# Editing a minibinder against a Streptomyces alpha-L-rhamnosidase C-terminal domain-containing protein

Target, an alpha-L-rhamnosidase C-terminal domain-containing protein from Streptomyces (possibly one domain of it): MNQTAESVGYRQLEIAPAVVGDLSHASGSYRTPQGVVSSAWNKDDRGRLTLKVGVPVGSTALVRVPADPQDHVTAHGSSRPTSEGRTADTANYRVGAGRYTFTVG

Starting minibinder: NRSSRISLVFLEIEKVDSRTFRIRVIDDDGAERTFEYTASSEDAVVTAMIEALALILRGVSSVREVSFRNASPRIRRRLRRFLRRLFRRRRQ

Backbone model:
Amino acid sequence: MNQTAESVGYRQLEIAPAVVGDLSHASGSYRTPQGVVSSAWNKDDRGRLTLKVGVPVGSTALVRVPADPQDHVTAHGSSRPTSEGRTADTANYRVGAGRYTFTVG
Amino acid sequence: NRSSRISLVFLEIEKVDSRTFRIRVIDDDGAERTFEYTASSEDAVVTAMIEALALILRGVSSVREVSFRNASPRIRRRLRRFLRRLFRRRRQ
């Protein structure tokens, strides 16, 4: 739910949820002039992560999905997320307005 | 931008039940963010509150008002101690 350093108008957002071991679920929302930005993640008993994000009309978002390099990540939603590569601990996707679901296993 | 320093007008921590808590913040521009968390166990809830606060307050230099809802006096004392230490370091 971070705003990027390059954009202050809330049109280009960064959503980078942190998954900590003492939590099984976290959700957040952030009201912007474009609308509500939201994210929610849940981790099941096997450690599989599901992340859902909502991006308001007029905004795009870079979503940093927590994932190890060998994790399989699926991404789908209102439009096709565009992969922007991986780091050692995230799989990155650019999304437009809409709702999106990412699964990591 | 001032990437390392942010000020909050308001921080509220609410214990919803034995494992669930909410955090609400309002920055000095009036922007409001709300978060809800579920701890992995009842015993982990206070540690999880501290972890969540550390994440939310990354880059925050000051908070004008802190509010606690439905938290025991012991939990409030533990959280106030954490916040005091966090912001004392950032003023040095």

Nothing here was measured; every structure and outcome is a computed prediction.

## Candidate 1: position 48

Per the model, glycine in place of Ala48, in the binder's first helix, probably enhanced recognition of the target. The alanine had rested against target Leu23, whereas glycine only grazed Leu23 and Val20. Binder Ala39 now met Leu23, while binder Phe21 left it, and binder Ser40 and Ala44 lost contacts with target Asp22. Removing the methyl group may have let the helix settle differently against this target loop. The candidate became the parent sequence.

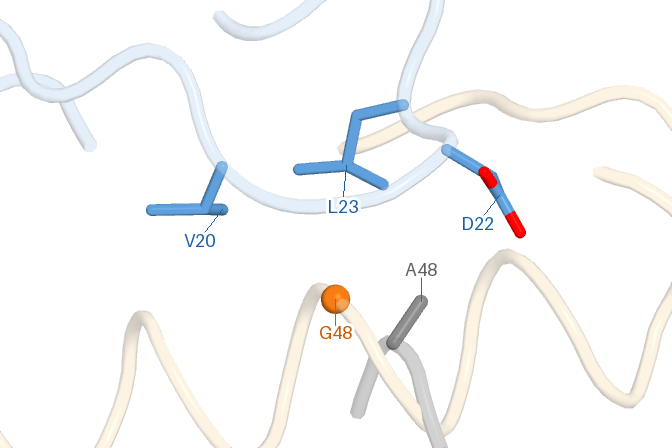
Glycine in place of Ala48 near target Val20, Asp22 and Leu23, with the old side chain in gray, the new in orange and target residues in blue. These views use one predicted model apiece and draw its polar contacts as dashes; a bond that most other predictions lack is treated as absent in the text.

## Candidate 2: position 51

All told, the variant with lysine in place of Glu51, in the same helix, was predicted to bind more strongly. Both residues lay against target Val20, but lysine also formed a salt bridge with target Asp22. Binder Thr47 came to rest on Asp22 too, and binder Thr34 gained a hydrogen bond to target Ser29. Lysine plausibly suited the site because its hydrocarbon stem could cover the valine while its positive tip reached the aspartate. The edit was carried forward.

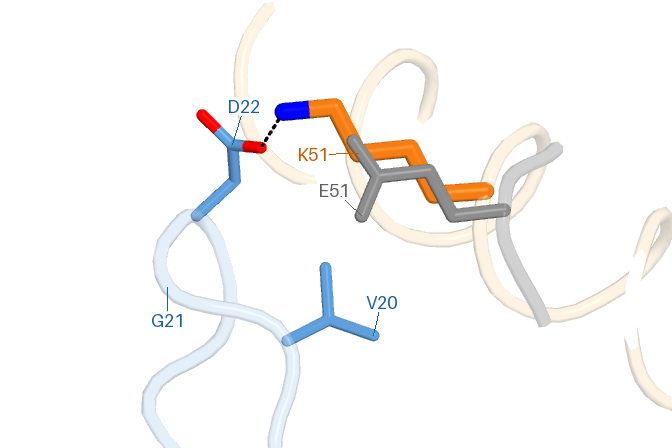
Lysine in place of Glu51, with target Val20, Gly21 and Asp22.

## Candidate 3: positions 44 and 51

It would seem that asparagine in place of Ala44 and glutamate in place of Lys51, both in the first helix, left predicted affinity lower. Asn44 leaned on target Asp22, which alanine had hardly reached. Glu51 stayed against target Val20 but replaced the salt bridge with a negative charge close to Asp22. Since this reversed the previous edit, charge was the likelier cause, although a share for Asn44 could not be excluded. The parent sequence stayed unchanged.

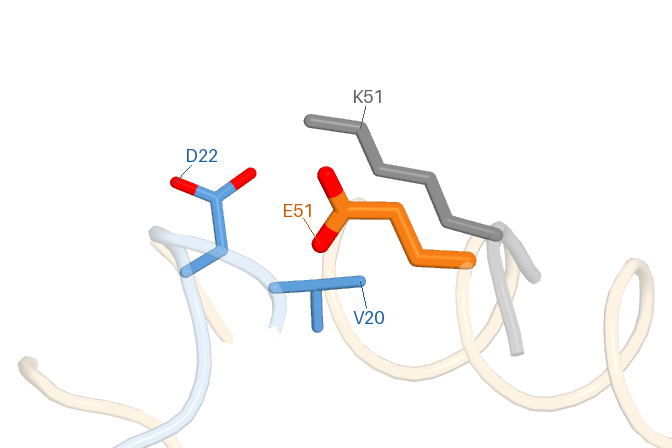
Glutamate in place of Lys51, beside target Val20 and Asp22.

## Candidate 4: positions 44 and 55

Per the model, aspartate in place of Ala44 with alanine in place of Leu55 probably impaired recognition severely. Asp44 pressed a carboxylate close to that of target Asp22, where the alanine had been small and neutral. Farther along the helix, Leu55 had brushed target Ala18, and Ala55 only brushed target Met1 and Asn2. Charge repulsion was a plausible cause, but shortening the leucine could also have loosened the binder's own packing. Neither edit was kept.

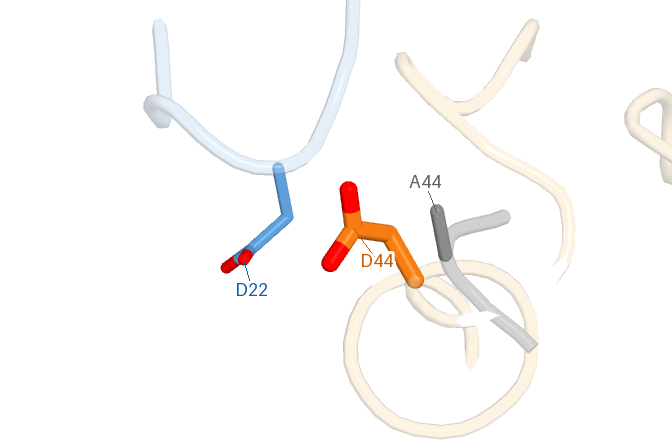
Aspartate in place of Ala44, next to target Asp22.

## Candidate 5: positions 35 and 48

All told, the variant with tryptophan in place of Phe35 and asparagine in place of Gly48 was computed to bind far more weakly. On the binder's third strand, Trp35 lay on target Gly28, which phenylalanine had touched only lightly. In the helix, Asn48 sat against target Leu23. Binder Lys51 lost both Val20 and its salt bridge to Asp22, and binder Thr47 left Asp22 as well. The added bulk may have pushed the helix off the target loop, consistent with the earlier preference for glycine at 48, but the edits were not separated. Both were dropped.

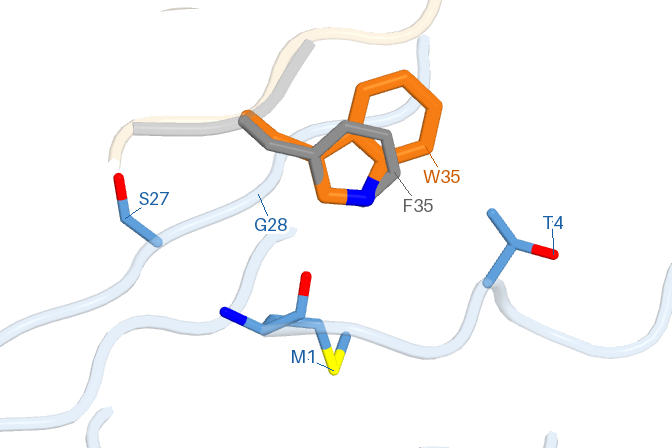
Tryptophan in place of Phe35, with target Met1, Thr4, Ser27 and Gly28.

## Candidate 6: position 42

It would seem that proline in place of Glu42, near the start of the first helix, lowered the expected affinity. Neither residue had a lasting contact with the target. Nearby, binder Ser40 gained hydrogen bonds to the backbone of target Asp22, and binder Phe21 replaced Ala39 against target Leu23. These shifts did not clearly explain the loss, which may have reflected proline's constraint on the backbone. The parent sequence kept Glu42.

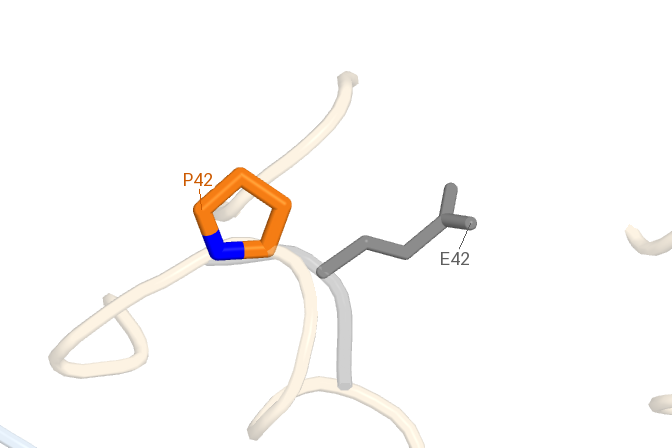
Proline in place of Glu42, with no target residue close enough to be drawn.

## Candidate 7: positions 34 and 40

Per the model, histidine in place of Thr34 with lysine in place of Ser40 probably enhanced recognition. His34, on the third strand, kept the backbone pairing with target Ser29 but gave up threonine's additional hydrogen bond to it. In the loop after that strand, Ser40 had held no stable contact, whereas Lys40 reached target Asp45 and formed a salt bridge. The new charge pair was an attractive explanation, though neither edit was tested alone. Both entered the parent sequence.

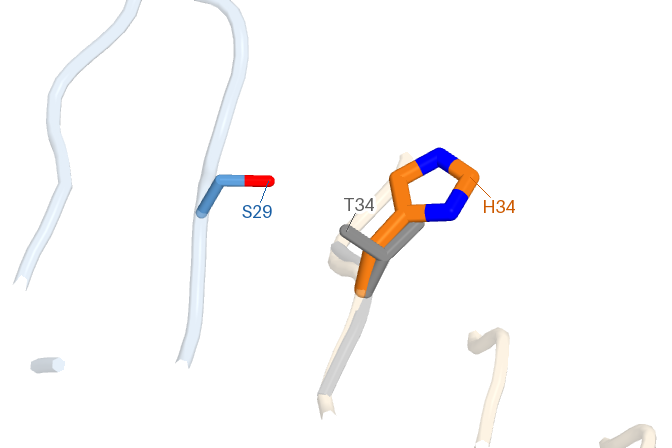
Histidine in place of Thr34, opposite target Ser29.

## Candidate 8: position 38

All told, the variant with isoleucine in place of Thr38, at the end of the third strand, was predicted to bind no differently. Isoleucine kept the backbone hydrogen bonds to target Ser24 and His25 and lay against His25 as threonine had. Both side chains are beta-branched and suit a strand, so the hydroxyl appeared dispensable. Binder Lys40 exchanged its salt bridge for contacts with target Gly21, suggesting that the bridge was not essential either. Thr38 was retained.

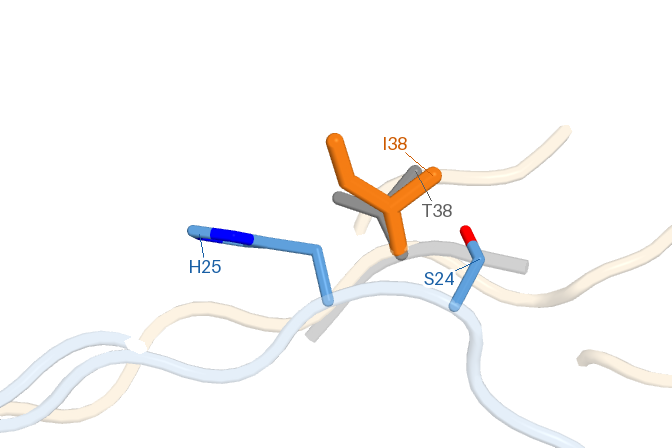
Isoleucine in place of Thr38, alongside target Ser24 and His25.

## Candidate 9: positions 44 and 59

It would seem that asparagine in place of Ala44 with arginine in place of Gly59 left modelled affinity about where it was. Asn44 hydrogen-bonded to target Asp22 and rested against it, while loop position 59 stayed out of regular contact. Binder Thr38 lost some of its hold on target Ser24 and His25, perhaps offsetting the new bond. The apparent tolerance of asparagine pointed further toward Glu51 as the liability in candidate 3. Neither edit was adopted.

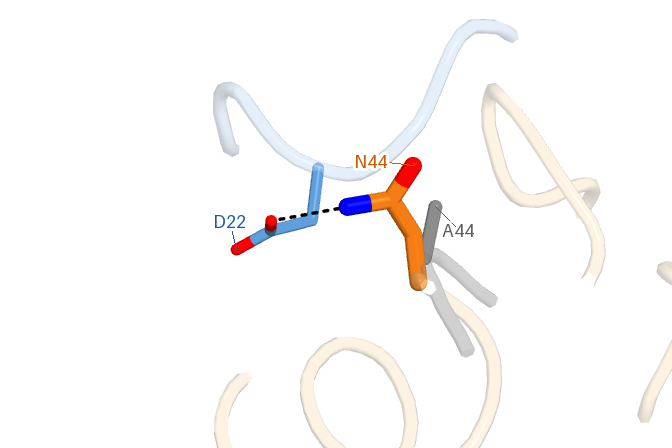
Asparagine in place of Ala44, beside target Asp22.

## Candidate 10: positions 29 and 49

Per the model, glycine in place of Asp29 with tyrosine in place of Met49 probably impaired recognition greatly. Asp29, in the loop before the third strand, had skimmed target Tyr10, and Met49, in the first helix, had skimmed target Leu23. Neither replacement held a target contact. Along the strand, binder Phe35 left target Gly28 and binder Thr38 lost a hydrogen bond to Ser24. A looser loop or an aromatic ring crowding the binder's interior might have disturbed the strand, but the contacts could not assign the blame. Both edits were discarded.

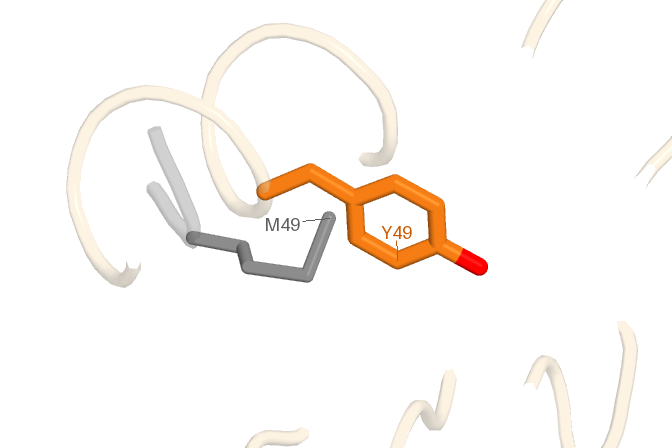
Tyrosine in place of Met49, with no target residue near enough to be shown.

## Candidate 11: position 31

All told, the variant with asparagine in place of Ala31 was expected to bind about as well as the parent sequence. The alanine, at the start of the third strand, had lain against target Tyr30, and the more polar asparagine made no persistent contact. That small nonpolar touch apparently contributed little. The parent sequence stayed as it was.

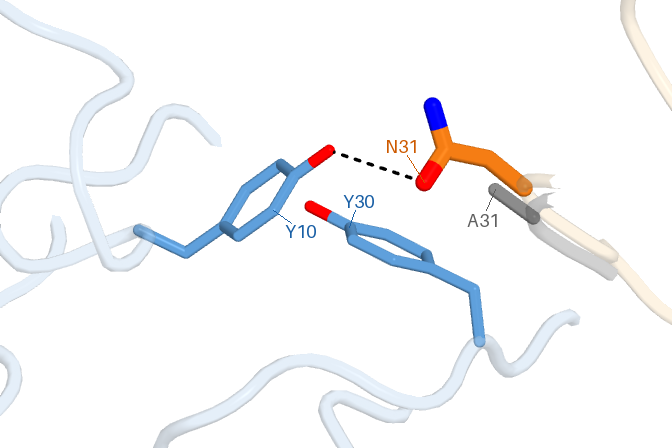
Asparagine in place of Ala31, with target Tyr10 and Tyr30.

## Candidate 12: positions 11 and 31

It would seem that methionine in place of Leu11, combined with asparagine in place of Ala31, left predicted affinity higher. Asn31 again gave up the contact with target Tyr30, and position 11, on the binder's first strand, had no steady hold on the target with either side chain. Because Asn31 alone had been neutral, the gain presumably came from Met11 or from the combination. The contacts did not explain it, although flexible methionine may have fitted the binder's own fold better. Both edits were carried forward.

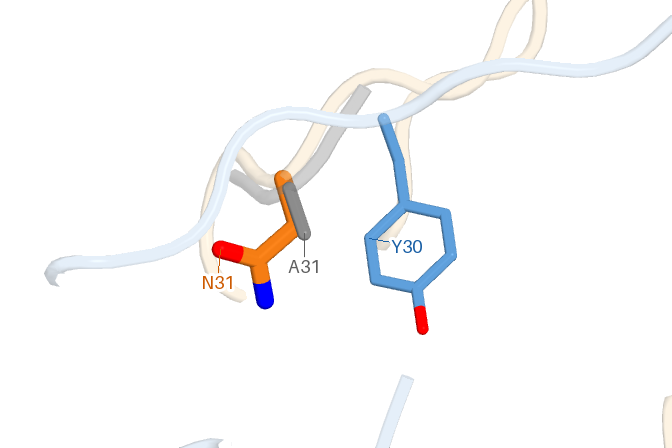
Asparagine in place of Ala31, near target Tyr30.

## Candidate 13: positions 27 and 51

Per the model, leucine in place of Asp27 with isoleucine in place of Lys51 probably impaired recognition. Position 27, on the binder's second strand, had no lasting target contact before or after. Ile51 still lay on target Val20 and Asp22 but could not form a salt bridge. The binder shifted on the target, with its Lys40 leaving Asp45 and its Thr47 leaving Asp22. Together with the glutamate results, this suggested that position 51 needed positive charge as well as packing, though Leu27 may have contributed. Neither edit was kept.

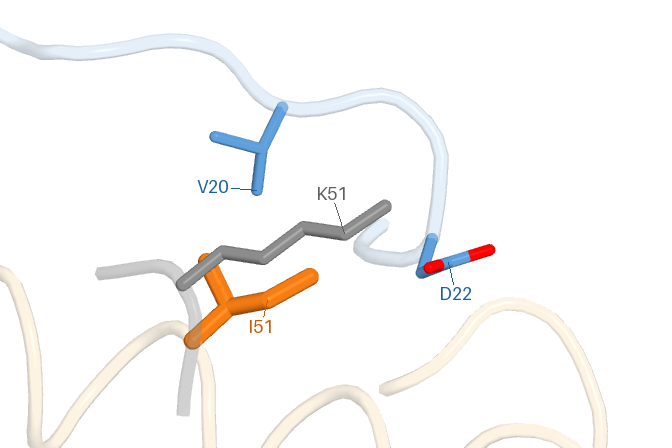
Isoleucine in place of Lys51, against target Val20 and Asp22.

## Candidate 14: position 59

All told, the variant with arginine in place of Gly59, this time alone, was computed to bind no differently. Neither residue engaged the target consistently from this loop. Added positive charge seemed to offer little without a stable partner, and Gly59 stayed.

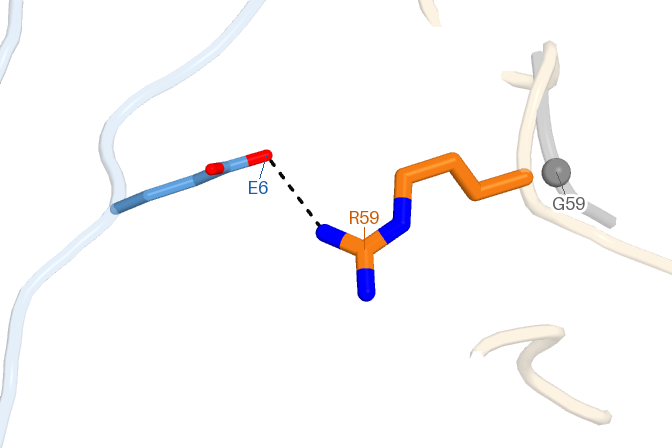
Arginine in place of Gly59, with target Glu6.

## Candidate 15: position 34

It would seem that arginine in place of His34 left the expected affinity essentially unchanged. Arginine preserved the backbone pairing with target Ser29, as histidine and threonine both had. This third-strand position appeared to act mainly through its main chain. The parent sequence kept His34.

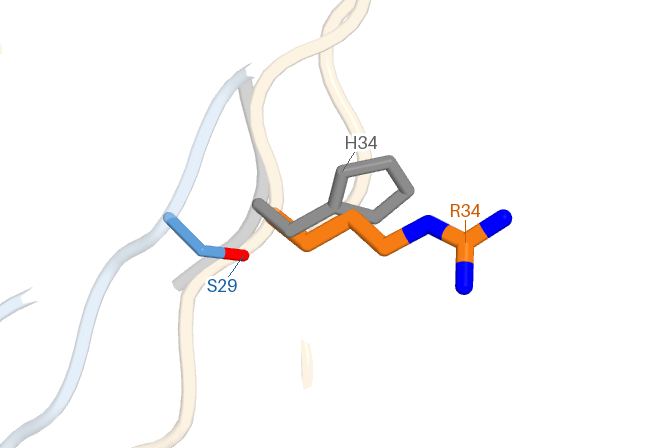
Arginine in place of His34, opposite target Ser29.

## Candidate 16: positions 2 and 28

Per the model, asparagine in place of Arg2 with glutamate in place of Asp28 probably left recognition intact. Both binder positions lay in loops and made no sustained target contact before or after, which fitted the lack of effect. The edits were not carried forward.

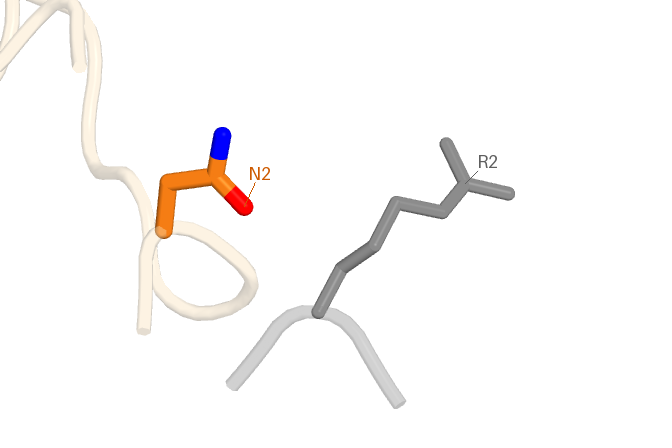
Asparagine in place of Arg2, with the old binder laid onto the new pose and no target residue close enough to be drawn.

## The final design and what the predictions favored

Candidate 12 was the best overall, carrying Met11, Asn31, His34, Lys40, Gly48 and Lys51. It was predicted to bind far better than the starting design, and its modelled interface was a confident one.

Final sequence: NRSSRISLVFMEIEKVDSRTFRIRVIDDDGNERHFEYTAKSEDAVVTGMIKALALILRGVSSVREVSFRNASPRIRRRLRRFLRRLFRRRRQ

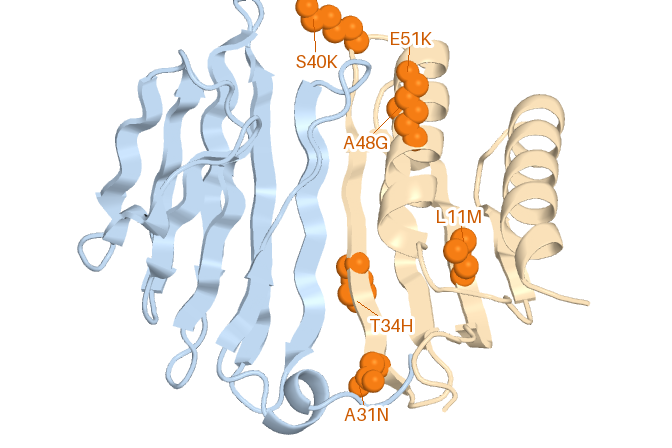
The whole final complex, with the target in pale blue, the binder in pale orange and the side chains that differ from the start as orange spheres.

The predictions favored a binder strand paired with the target's strand from Ser24 to Ser29. Binder His34, Glu36 and Thr38 supplied the backbone hydrogen bonds, with histidine or arginine serving equally at 34 and threonine or isoleucine at 38. The intervening side chains provided packing: binder Arg33 on target Tyr30, Phe35 on Gly28, and Tyr37 on Leu23 and Ala26, followed by Ala39 on Leu23.

Against the target loop from Val20 to Leu23, the predictions favored a helix with glycine at 48 and a long, positive side chain at 51, where lysine covered Val20 and paired with Asp22, itself flanked by binder Thr47. Position 44 accepted neutral alanine or asparagine. Lysine at 40, reaching target Asp45, and methionine at 11 each came with a predicted gain, though neither was tested alone.

The predictions argued against acidic side chains near target Asp22, loss of the positive charge at 51, and proline at 42. They also disfavored enlarging positions 35 and 48 together, and combining glycine at 29 with tyrosine at 49.